# Designing a helical minibinder against a GntR-type protein

A tyrosine on the target's last helix offers both an aromatic ring and a hydrogen-bonding hydroxyl, amid leucine and valine side chains. Elsewhere in the site, lysines flank a short proline-alanine loop. The target is a bacterial HTH gntR-type domain-containing protein, and the binder is a 94-residue minibinder.

Target sequence: MNAHEMYQDLKQKIIDEILCPGQWLVERELSEQYGLSRTPVREVLRRLVTDGFLDLKPAKGYTVRELTLKEIIETFQAREAIEGMLVKFACQRGDEQFFTRIAELRQQLEHVDIEQQKETGVLIGIELHDLIAETAKNALLLEFYQKLKNLAAITRNITKKSTTIEQCSKAEHLFLMKAIEEKNGEKGEQHMRAHLRETCRRLVEDYVIVQGGL

Starting binder: GDDEGLSPEERREKRIRELRLQIMATIIIIREATQEFAKLYKEWREAIDRGDDSPDEQIWIRWAAQELAEIAVEIAEDTAQLARLIAQLEAVLQ

Predicted complex (target, then binder):
Amino acid sequence: MNAHEMYQDLKQKIIDEILCPGQWLVERELSEQYGLSRTPVREVLRRLVTDGFLDLKPAKGYTVRELTLKEIIETFQAREAIEGMLVKFACQRGDEQFFTRIAELRQQLEHVDIEQQKETGVLIGIELHDLIAETAKNALLLEFYQKLKNLAAITRNITKKSTTIEQCSKAEHLFLMKAIEEKNGEKGEQHMRAHLRETCRRLVEDYVIVQGGL
Amino acid sequence: GDDEGLSPEERREKRIRELRLQIMATIIIIREATQEFAKLYKEWREAIDRGDDSPDEQIWIRWAAQELAEIAVEIAEDTAQLARLIAQLEAVLQ
């Protein structure tokens, strides 16, 4: 197994919670498990830290990232700022192909029954956010977007998806895509920011129910 | 924004629900920070009690002391925020 394969395998295990939040990763055990020497193992672990999947404790090593409620809220606040601007730039800088794809995604989403097809709605949402970020033509914002996307994936493991959240997300995504099709960057930015604020509020509500119910 | 079309009483009820959610979230934030502090403090105390003079152990002890101080500041800030939210809720409930 090579370092790239080790990186992808560890990333997937973290997302799937096979490696649990807060779990220590021991370099020697990983070296034996993946059949790699210490140098490529350390390189993979450092990359996972950079990408937001691990924490490095000075002189102690690596743990699987564990997000607190405060960090979840901060992630969504950062997403609101970054992705709001990404929508505005995408509306300014998108070509005909971009707007055609947005219209296609909107038509697909309009026909999704969240009760029966929740995963399809989620996948359309992921593609929508990625398409906007890539179309905004700002490399630095795209780098920040990618790290925030990784943290959002970890956040999904902390709180369970709800049909209510996905129904609300469907409606919010439809309003957003409509504003983008109108090439209204100001309205698109407002809808993206509101969507992320409301998603955060709903995740906090679910988190409070789980933790407050103790 | 989301207040459009709401009666004055509906806006008040919405504000109360929002404040209660923020208060409960802030309590959990304080609890999680306190748990983090307690866990790190125990590890830090154990490291000091071991008396290991190795450079790596001393680097970690110094880092942990700084981290403990930072968490303590965060808890104080979150506690002040909790007090502000409670005052806002009391004002709305009057």
């Amino acid at each position: 197994m090579n370092a790239h394969e080790m990186y992808q395998d560890l990333k997937q295990k973290i997302i799937d919670e096979i490696l649990c939040p807060g779990q220590w990763l021991v370099e020697r055990e990983l070296s034996e498990q993946y059949g790699l020497s210490r140098t490529p193992v350390r390189e993979v672990l450092r990359r996972l830290v950079t990408d937001g999947f691990l924490d490095l404790k000075p002189a102690k090593g690596y743990t699987v990232r564990e997000l607190t409620l405060k960090e979840i809220i901060e992630t969504f606040q950062a997403r609101e700022a970054i992705e709001g601007m990404l929508v505005k730039f995408a509306c300014q800088r998108g070509d005909e192909q971009f707007f055609t794809r947005i219209a296609e995604l909107r038509q697909q989403l309009e026909h999704v029954d969240i009760e029966q097809q929740k995963e399809t709605g989620v996948l359309i949402g992921i593609e929508l956010h990625d398409l906007i970020a890539e179309t905004a033509k700002n490399a630095l914002l795209l780098e920040f977007y990618q790290k925030l996307k990784n943290l959002a994936a970890i956040t999904r493991n902390i709180t369970k998806k709800s049909t209510t959240i996905e129904q609300c997300s469907k409606a919010e995504h439809l309003f957003l895509m409509k504003a983008i099709e109108e090439k209204n960057g100001e309205k698109g930015e407002q809808h993206m920011r509101a969507h992320l604020r409301e998603t955060c509020r709903r995740l906090v509500e679910d988190y409070v129910i789980v933790q407050g119910g103790l | 924004g989301d207040d459009e079309g709401l009666s004055p009483e509906e806006r008040r009820e919405k504000r109360i629900r929002e404040l209660r959610l923020q208060i409960m979230a802030t309590i959990i934030i304080i609890r999680e920070a306190t748990q983090e502090f307690a866990k790190l403090y125990k590890e830090w105390r154990e490291a000091i009690d071991r008396g290991d003079d190795s450079p790596d152990e001393q680097i970690w002890i110094r880092w942990a002391a700084q981290e403990l101080a930072e968490i303590a500041v965060e808890i104080a800030e979150d506690t002040a925020q909790l007090a502000r939210l409670i005052a806002q809720l009391e004002a709305v409930l009057q």

All structures here are computer models, and every effect on binding is predicted from them, not measured. Swaps are always in the binder, and each variant is compared with the baseline, the best design up to that point.

## I28V/E32R

What does I28V/E32R do to the starting design? It is predicted to impair binding severely. In the binder's first helix, I28 rests against target L69, Y207, V208 and Q211, while E32 hydrogen-bonds to the target's Y207 and L69 backbone. The variant has no reliable placement. Arginine cannot accept hydrogen bonds as glutamate does, which is a plausible cause, though neither swap is tested alone.

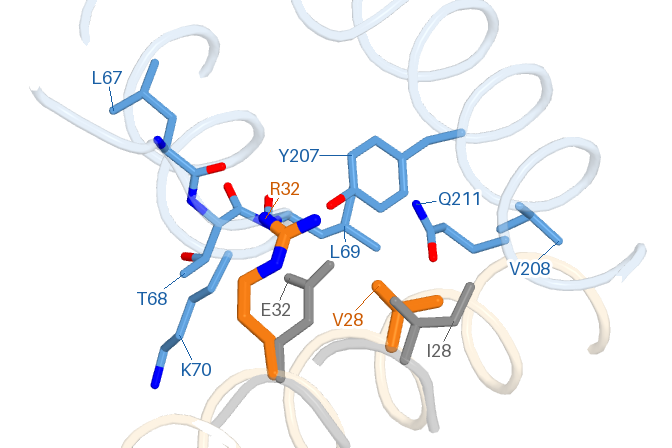
I28V/E32R is overlaid on the earlier pose near target L69, Y207 and V208, with old side chains gray, new ones orange and target residues blue. In every panel, a dashed line is a polar contact in that particular model; the discussion ignores those that don't recur across predictions.

## A25F/E32D/R50E/D56Y

How does A25F/E32D/R50E/D56Y fare? Predicted binding is much weaker, with no dependable pose. Binder A25 only grazes target L69, V204 and V208, yet phenylalanine may be too large for that space. Aspartate keeps the charge of binder E32 but may fall short of its partners. Any relief from removing binder R50's positive charge near target K60 is hidden.

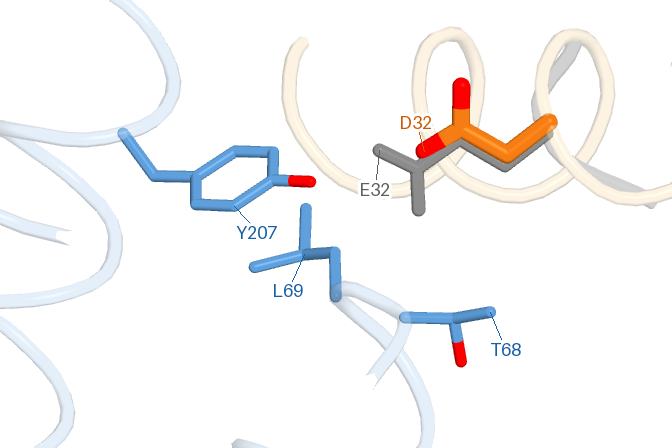
E32D is laid onto the earlier pose beside target T68, L69 and Y207.

## L21M/I29F

What follows from L21M/I29F? The modelled interaction gets far weaker. Binder L21 lies against target V204, E205 and V208, and binder I29 against target L69 and K70. Both replacements are hydrophobic, yet the variant finds no convincing position, suggesting that shape matters along this helix as well as oiliness.

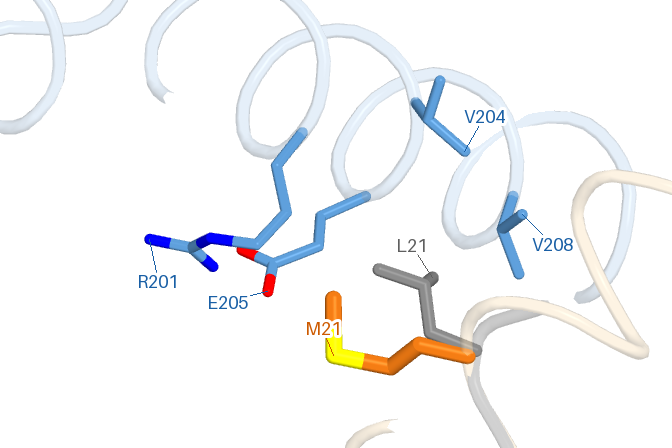
L21M is superimposed on the earlier pose near target V204, E205 and V208.

## R31H/R50E/D56F/I59L

Does R31H/R50E/D56F/I59L make a difference? It is predicted to diminish binding. In the baseline, binder D56 and, more lightly, I59 touch target A59, while binder R31 brushes target Q211. None of the new residues holds a lasting contact, and even E50 forms no salt bridge with target K60. Losing the hold on the target's loop may contribute.

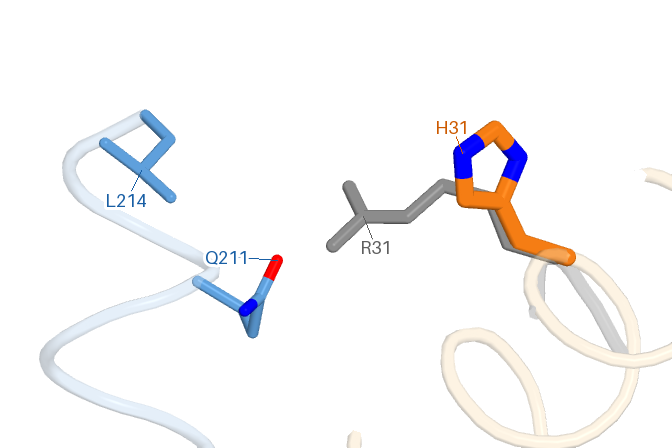
R31H is shown with target Q211 and L214.

## L21Y/D56Y

What happens with L21Y/D56Y? The pair is predicted to be very harmful. Tyrosines replace the leucine beside target V204, E205 and V208 and the aspartate beside target A59. The rings may crowd either patch, but the binder's position becomes too uncertain to say which.

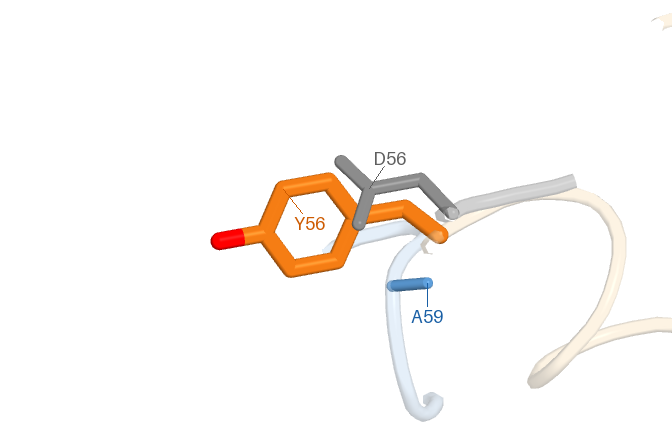
D56Y is placed on the earlier pose next to target A59.

## M24A/E36Q

What is the effect of M24A/E36Q? It is predicted to improve binding, and both swaps enter the baseline. Alanine at binder position 24 still meets target V208, so methionine's length appears unnecessary. Binder E36 has no lasting partner, whereas neutral Q36 brushes target T68. These small contact changes do not clearly explain the gain or assign it to either swap.

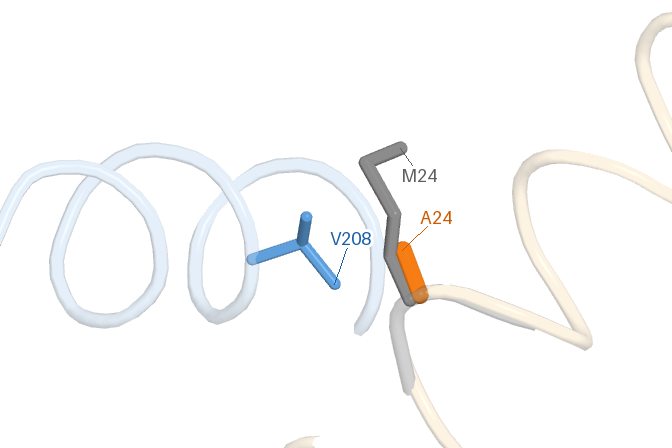
M24A is shown beside target V208.

## A25D/E32P

How does A25D/E32P compare with the new baseline? Predicted binding is far weaker, and no trustworthy pose emerges. Aspartate would put a charge beside the target's hydrophobic L69, V204 and V208. Proline removes the carboxylate that bonds to target L69 and Y207, and probably distorts the binder's first helix too.

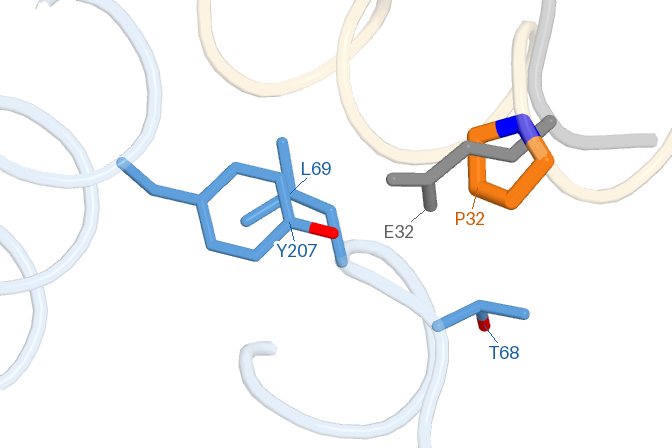
E32P is overlaid on the earlier pose with target T68, L69 and Y207.

## I28Y/D56L/W63F/E74D

What comes of I28Y/D56L/W63F/E74D? It is predicted to diminish binding sharply. Binder I28 nestles against target L69, Y207 and V208, where tyrosine may not fit. The other swaps alter second-helix residues that meet target A59, P58 and, faintly, K70. With no reliable pose, crowding remains an inference.

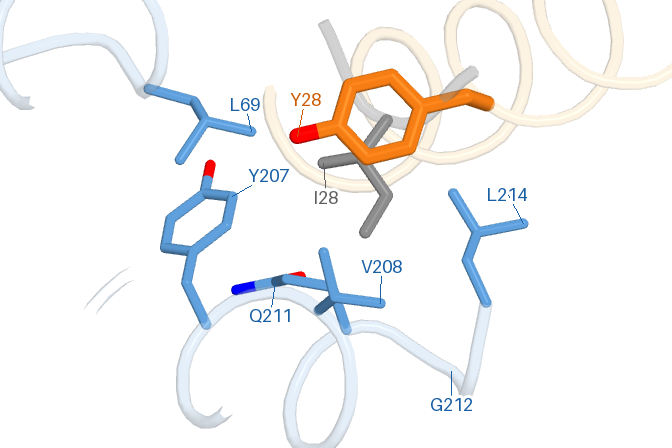
I28Y appears among target L69, Y207, V208 and Q211.

## D2K/I29D/Q36T/W60D

Where does D2K/I29D/Q36T/W60D lead? The modelled interaction gets much weaker, leaving the pose unresolved. Binder I29 lies against target L69 and K70, and binder W60 against target K60. Aspartates might seem suited to those lysines, but they give up the nonpolar surface that a lysine's long stem can rest on. Removing the like-charge pairing of binder D2 with target E198 does not rescue the variant.

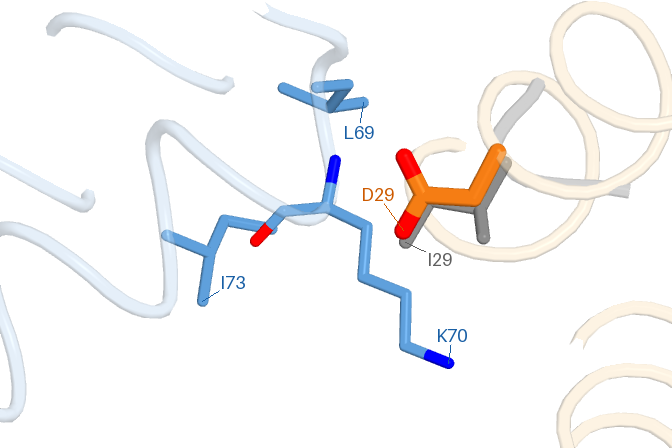
I29D is laid onto the earlier pose near target L69, K70 and I73.

## E32V/Q36E/I59Q/E74D

What about E32V/Q36E/I59Q/E74D? It is predicted to impair binding greatly, and the binder cannot be placed with confidence. Valine's side chain cannot reproduce binder E32's hydrogen bonds to target L69 and Y207, a likely cost. The variant also undoes E36Q, makes the residue against target A59 polar, and shortens the acid near target K70.

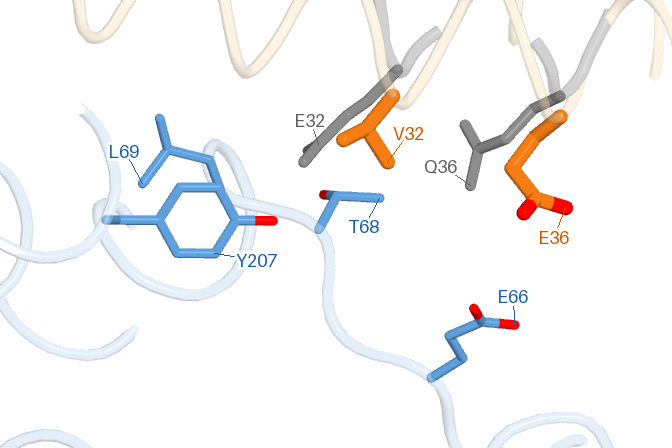
E32V/Q36E is superimposed on the earlier pose by target T68, L69 and Y207.

## A25W/E32S/Q36S/I59V

How does the design respond to A25W/E32S/Q36S/I59V? Predicted binding is much weaker. Tryptophan probably overfills the space by target L69, V204 and V208, and serine at binder position 32 is probably too short to reach target Y207. The side chains facing target T68 and A59 also shrink. No settled pose is available to separate these effects.

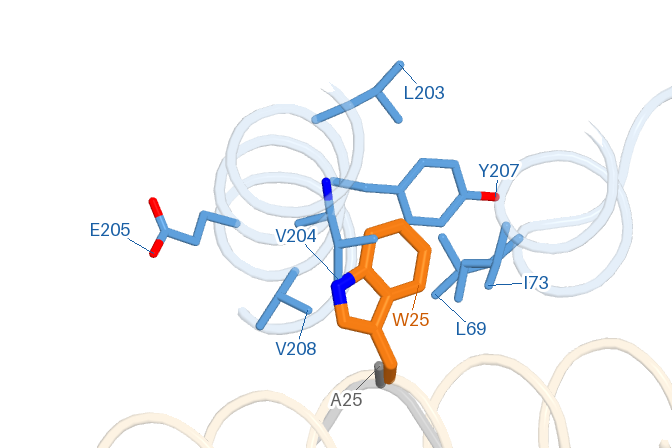
A25W is set on the earlier pose among target L69, I73, V204 and V208.

## I29V/E32D/Q36L/D56E

What does I29V/E32D/Q36L/D56E change? It is predicted to be highly harmful, with no credible pose. Apart from Q36L near target T68, each swap only adds or removes a carbon. Binder positions 29 and 32 both shorten beside target L69, while 56 lengthens beside target A59. Exact reach may matter as much as chemical class.

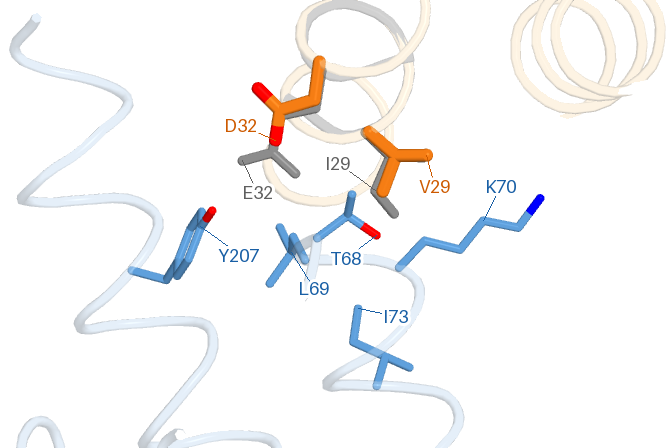
I29V/E32D is overlaid on the earlier pose near target L69, K70 and Y207.

## Q36I/W63D

What results from Q36I/W63D? The modelled interaction gets weaker. Isoleucine skims target T68 much as glutamine does, but aspartate loses the contact that binder W63 makes with target P58. Binder D56 and W60 also come away from target A59 and K60. Aromatic rings pair well with proline, so the tryptophan may help hold the second helix against this loop.

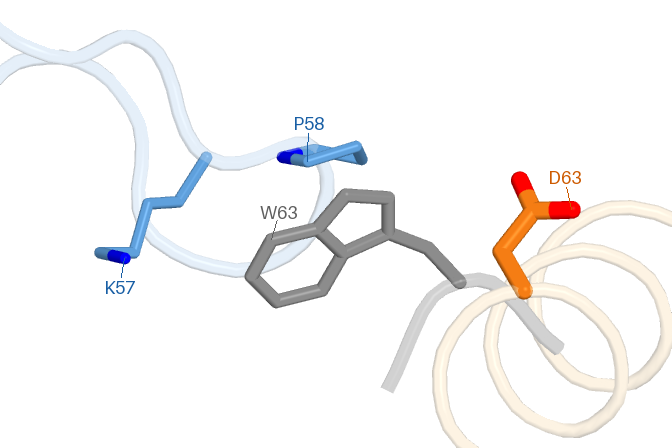
W63D is shown with target K57 and P58.

## L21T/E74K

How does L21T/E74K turn out? It is predicted to diminish binding steeply, and the pose becomes uncertain. Threonine is shorter and more polar than the leucine lying on target V204 and E205. At binder position 74, an acid that grazes target K70 becomes a lysine that could repel it. Either swap could be responsible.

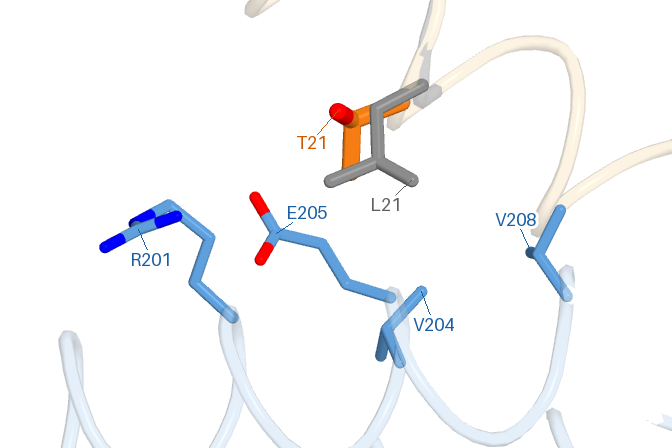
L21T is laid onto the earlier pose beside target V204, E205 and V208.

## A25L/W60T

Does A25L/W60T alter the picture? Predicted binding is far weaker, with no reliable arrangement of the chains. Leucine suits target L69, V204 and V208 chemically, but may need more room than binder A25 occupies. Threonine meanwhile removes the broad ring against target K60, so crowding and lost surface are both possible causes.

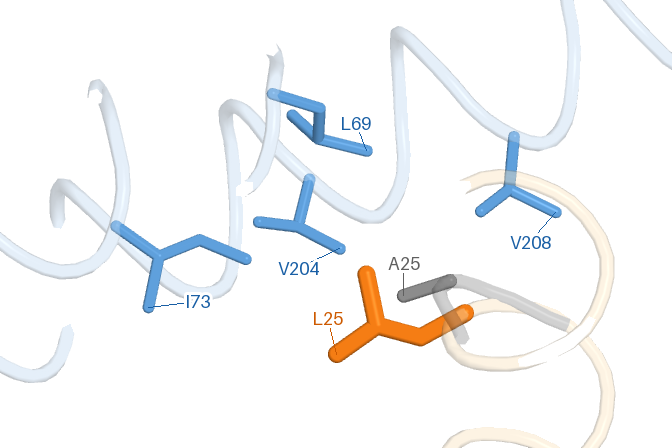
A25L appears with target L69, I73, V204 and V208.

## A25S/I28L/E32D/W63D

What is the outcome of A25S/I28L/E32D/W63D? It is predicted to impair binding heavily. Around target L69, the binder gains a hydroxyl at 25, changes branching at 28 and shortens its acid at 32. It also gives up the ring on target P58. No firm pose results, as in the other variants carrying E32D, although that swap never appears alone.

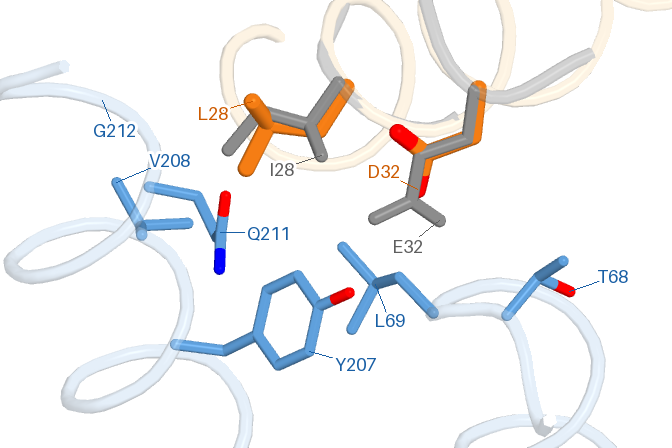
I28L/E32D is placed on the earlier pose near target L69, Y207 and V208.

## I27K/I28V/W60F/E74A

How does I27K/I28V/W60F/E74A fare? It is predicted to boost binding, and all four swaps join the baseline. Binder F60 lies against target K57 as well as K60, the tryptophan's partner. Binder V28 keeps target L69 and Y207 but no longer presses on V208. Binder position 27 still has no steady partner, and 74 still only skims target K70.

Elsewhere, binder E43 gains a salt bridge with target K57, and binder E32 settles against target T68. The smaller side chains may let the binder seat differently, but no single swap can take the credit. Since I28V is tolerated here, E32R looks the likelier problem in I28V/E32R.

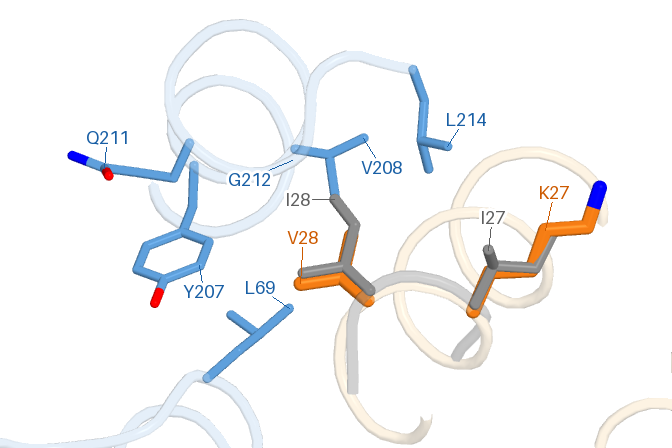
I27K/I28V is shown with target L69, Y207, V208 and Q211.

## L21Y/A24R/A38P/W63A

What does L21Y/A24R/A38P/W63A do to this baseline? The modelled interaction gets far weaker, and the binder has no dependable position. Tyrosine adds bulk by target V204 and E205, and arginine brings a long, charged chain toward target V208 and L214. Alanine removes the ring on target K57 and P58. Binder A38 has no regular partner, but proline there could disrupt the helix.

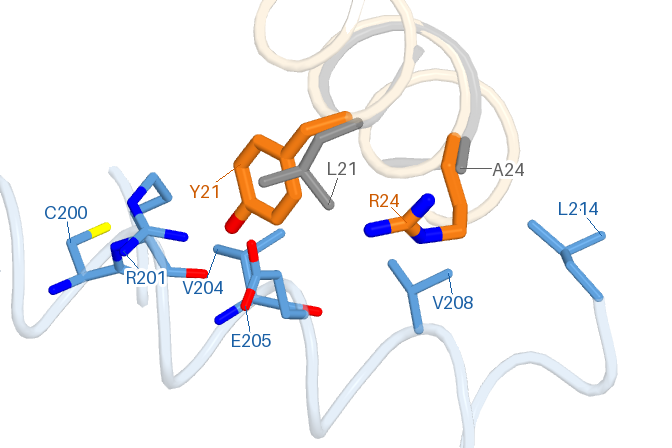
L21Y/A24R is overlaid on the earlier pose near target V204, E205, V208 and L214.

## What the target wants from a binder

The best design overall carries M24A/I27K/I28V/E36Q/W60F/E74A, and its predicted binding is far stronger than the starting binder's, with a confidently modelled interface.

Final binder: GDDEGLSPEERREKRIRELRLQIAATKVIIREATQQFAKLYKEWREAIDRGDDSPDEQIFIRWAAQELAEIAVAIAEDTAQLARLIAQLEAVLQ

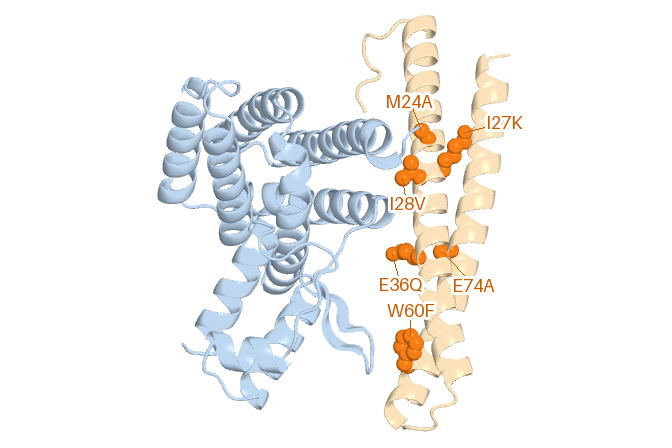
The final complex shows the target in pale blue and the binder in pale orange, with side chains that differ from the start as orange spheres.

Every variant combines swaps, so preferences at single positions are inferred. On the binder's first helix, the predictions favor glutamate at 32, which reaches the target's Y207 and L69 backbone. Beside it they favor closely fitted aliphatic residues: leucine at 21, alanine at 24 and 25, valine or isoleucine at 28, and isoleucine at 29.

On the second helix, they favor aromatic residues against the target's K57 to K60 stretch, with phenylalanine or tryptophan at 60 and tryptophan at 63, along with aspartate at 56 beside target A59. Acids complete the modelled interface, as binder E43, E57 and D78 form salt bridges with target K57, K60 and K70, respectively.

The predictions argue against replacing binder E32, even with aspartate, enlarging A25, or putting rings at 21, 28 or 29. They also disfavor proline within the first helix and small or acidic residues in place of the aromatics at 60 and 63.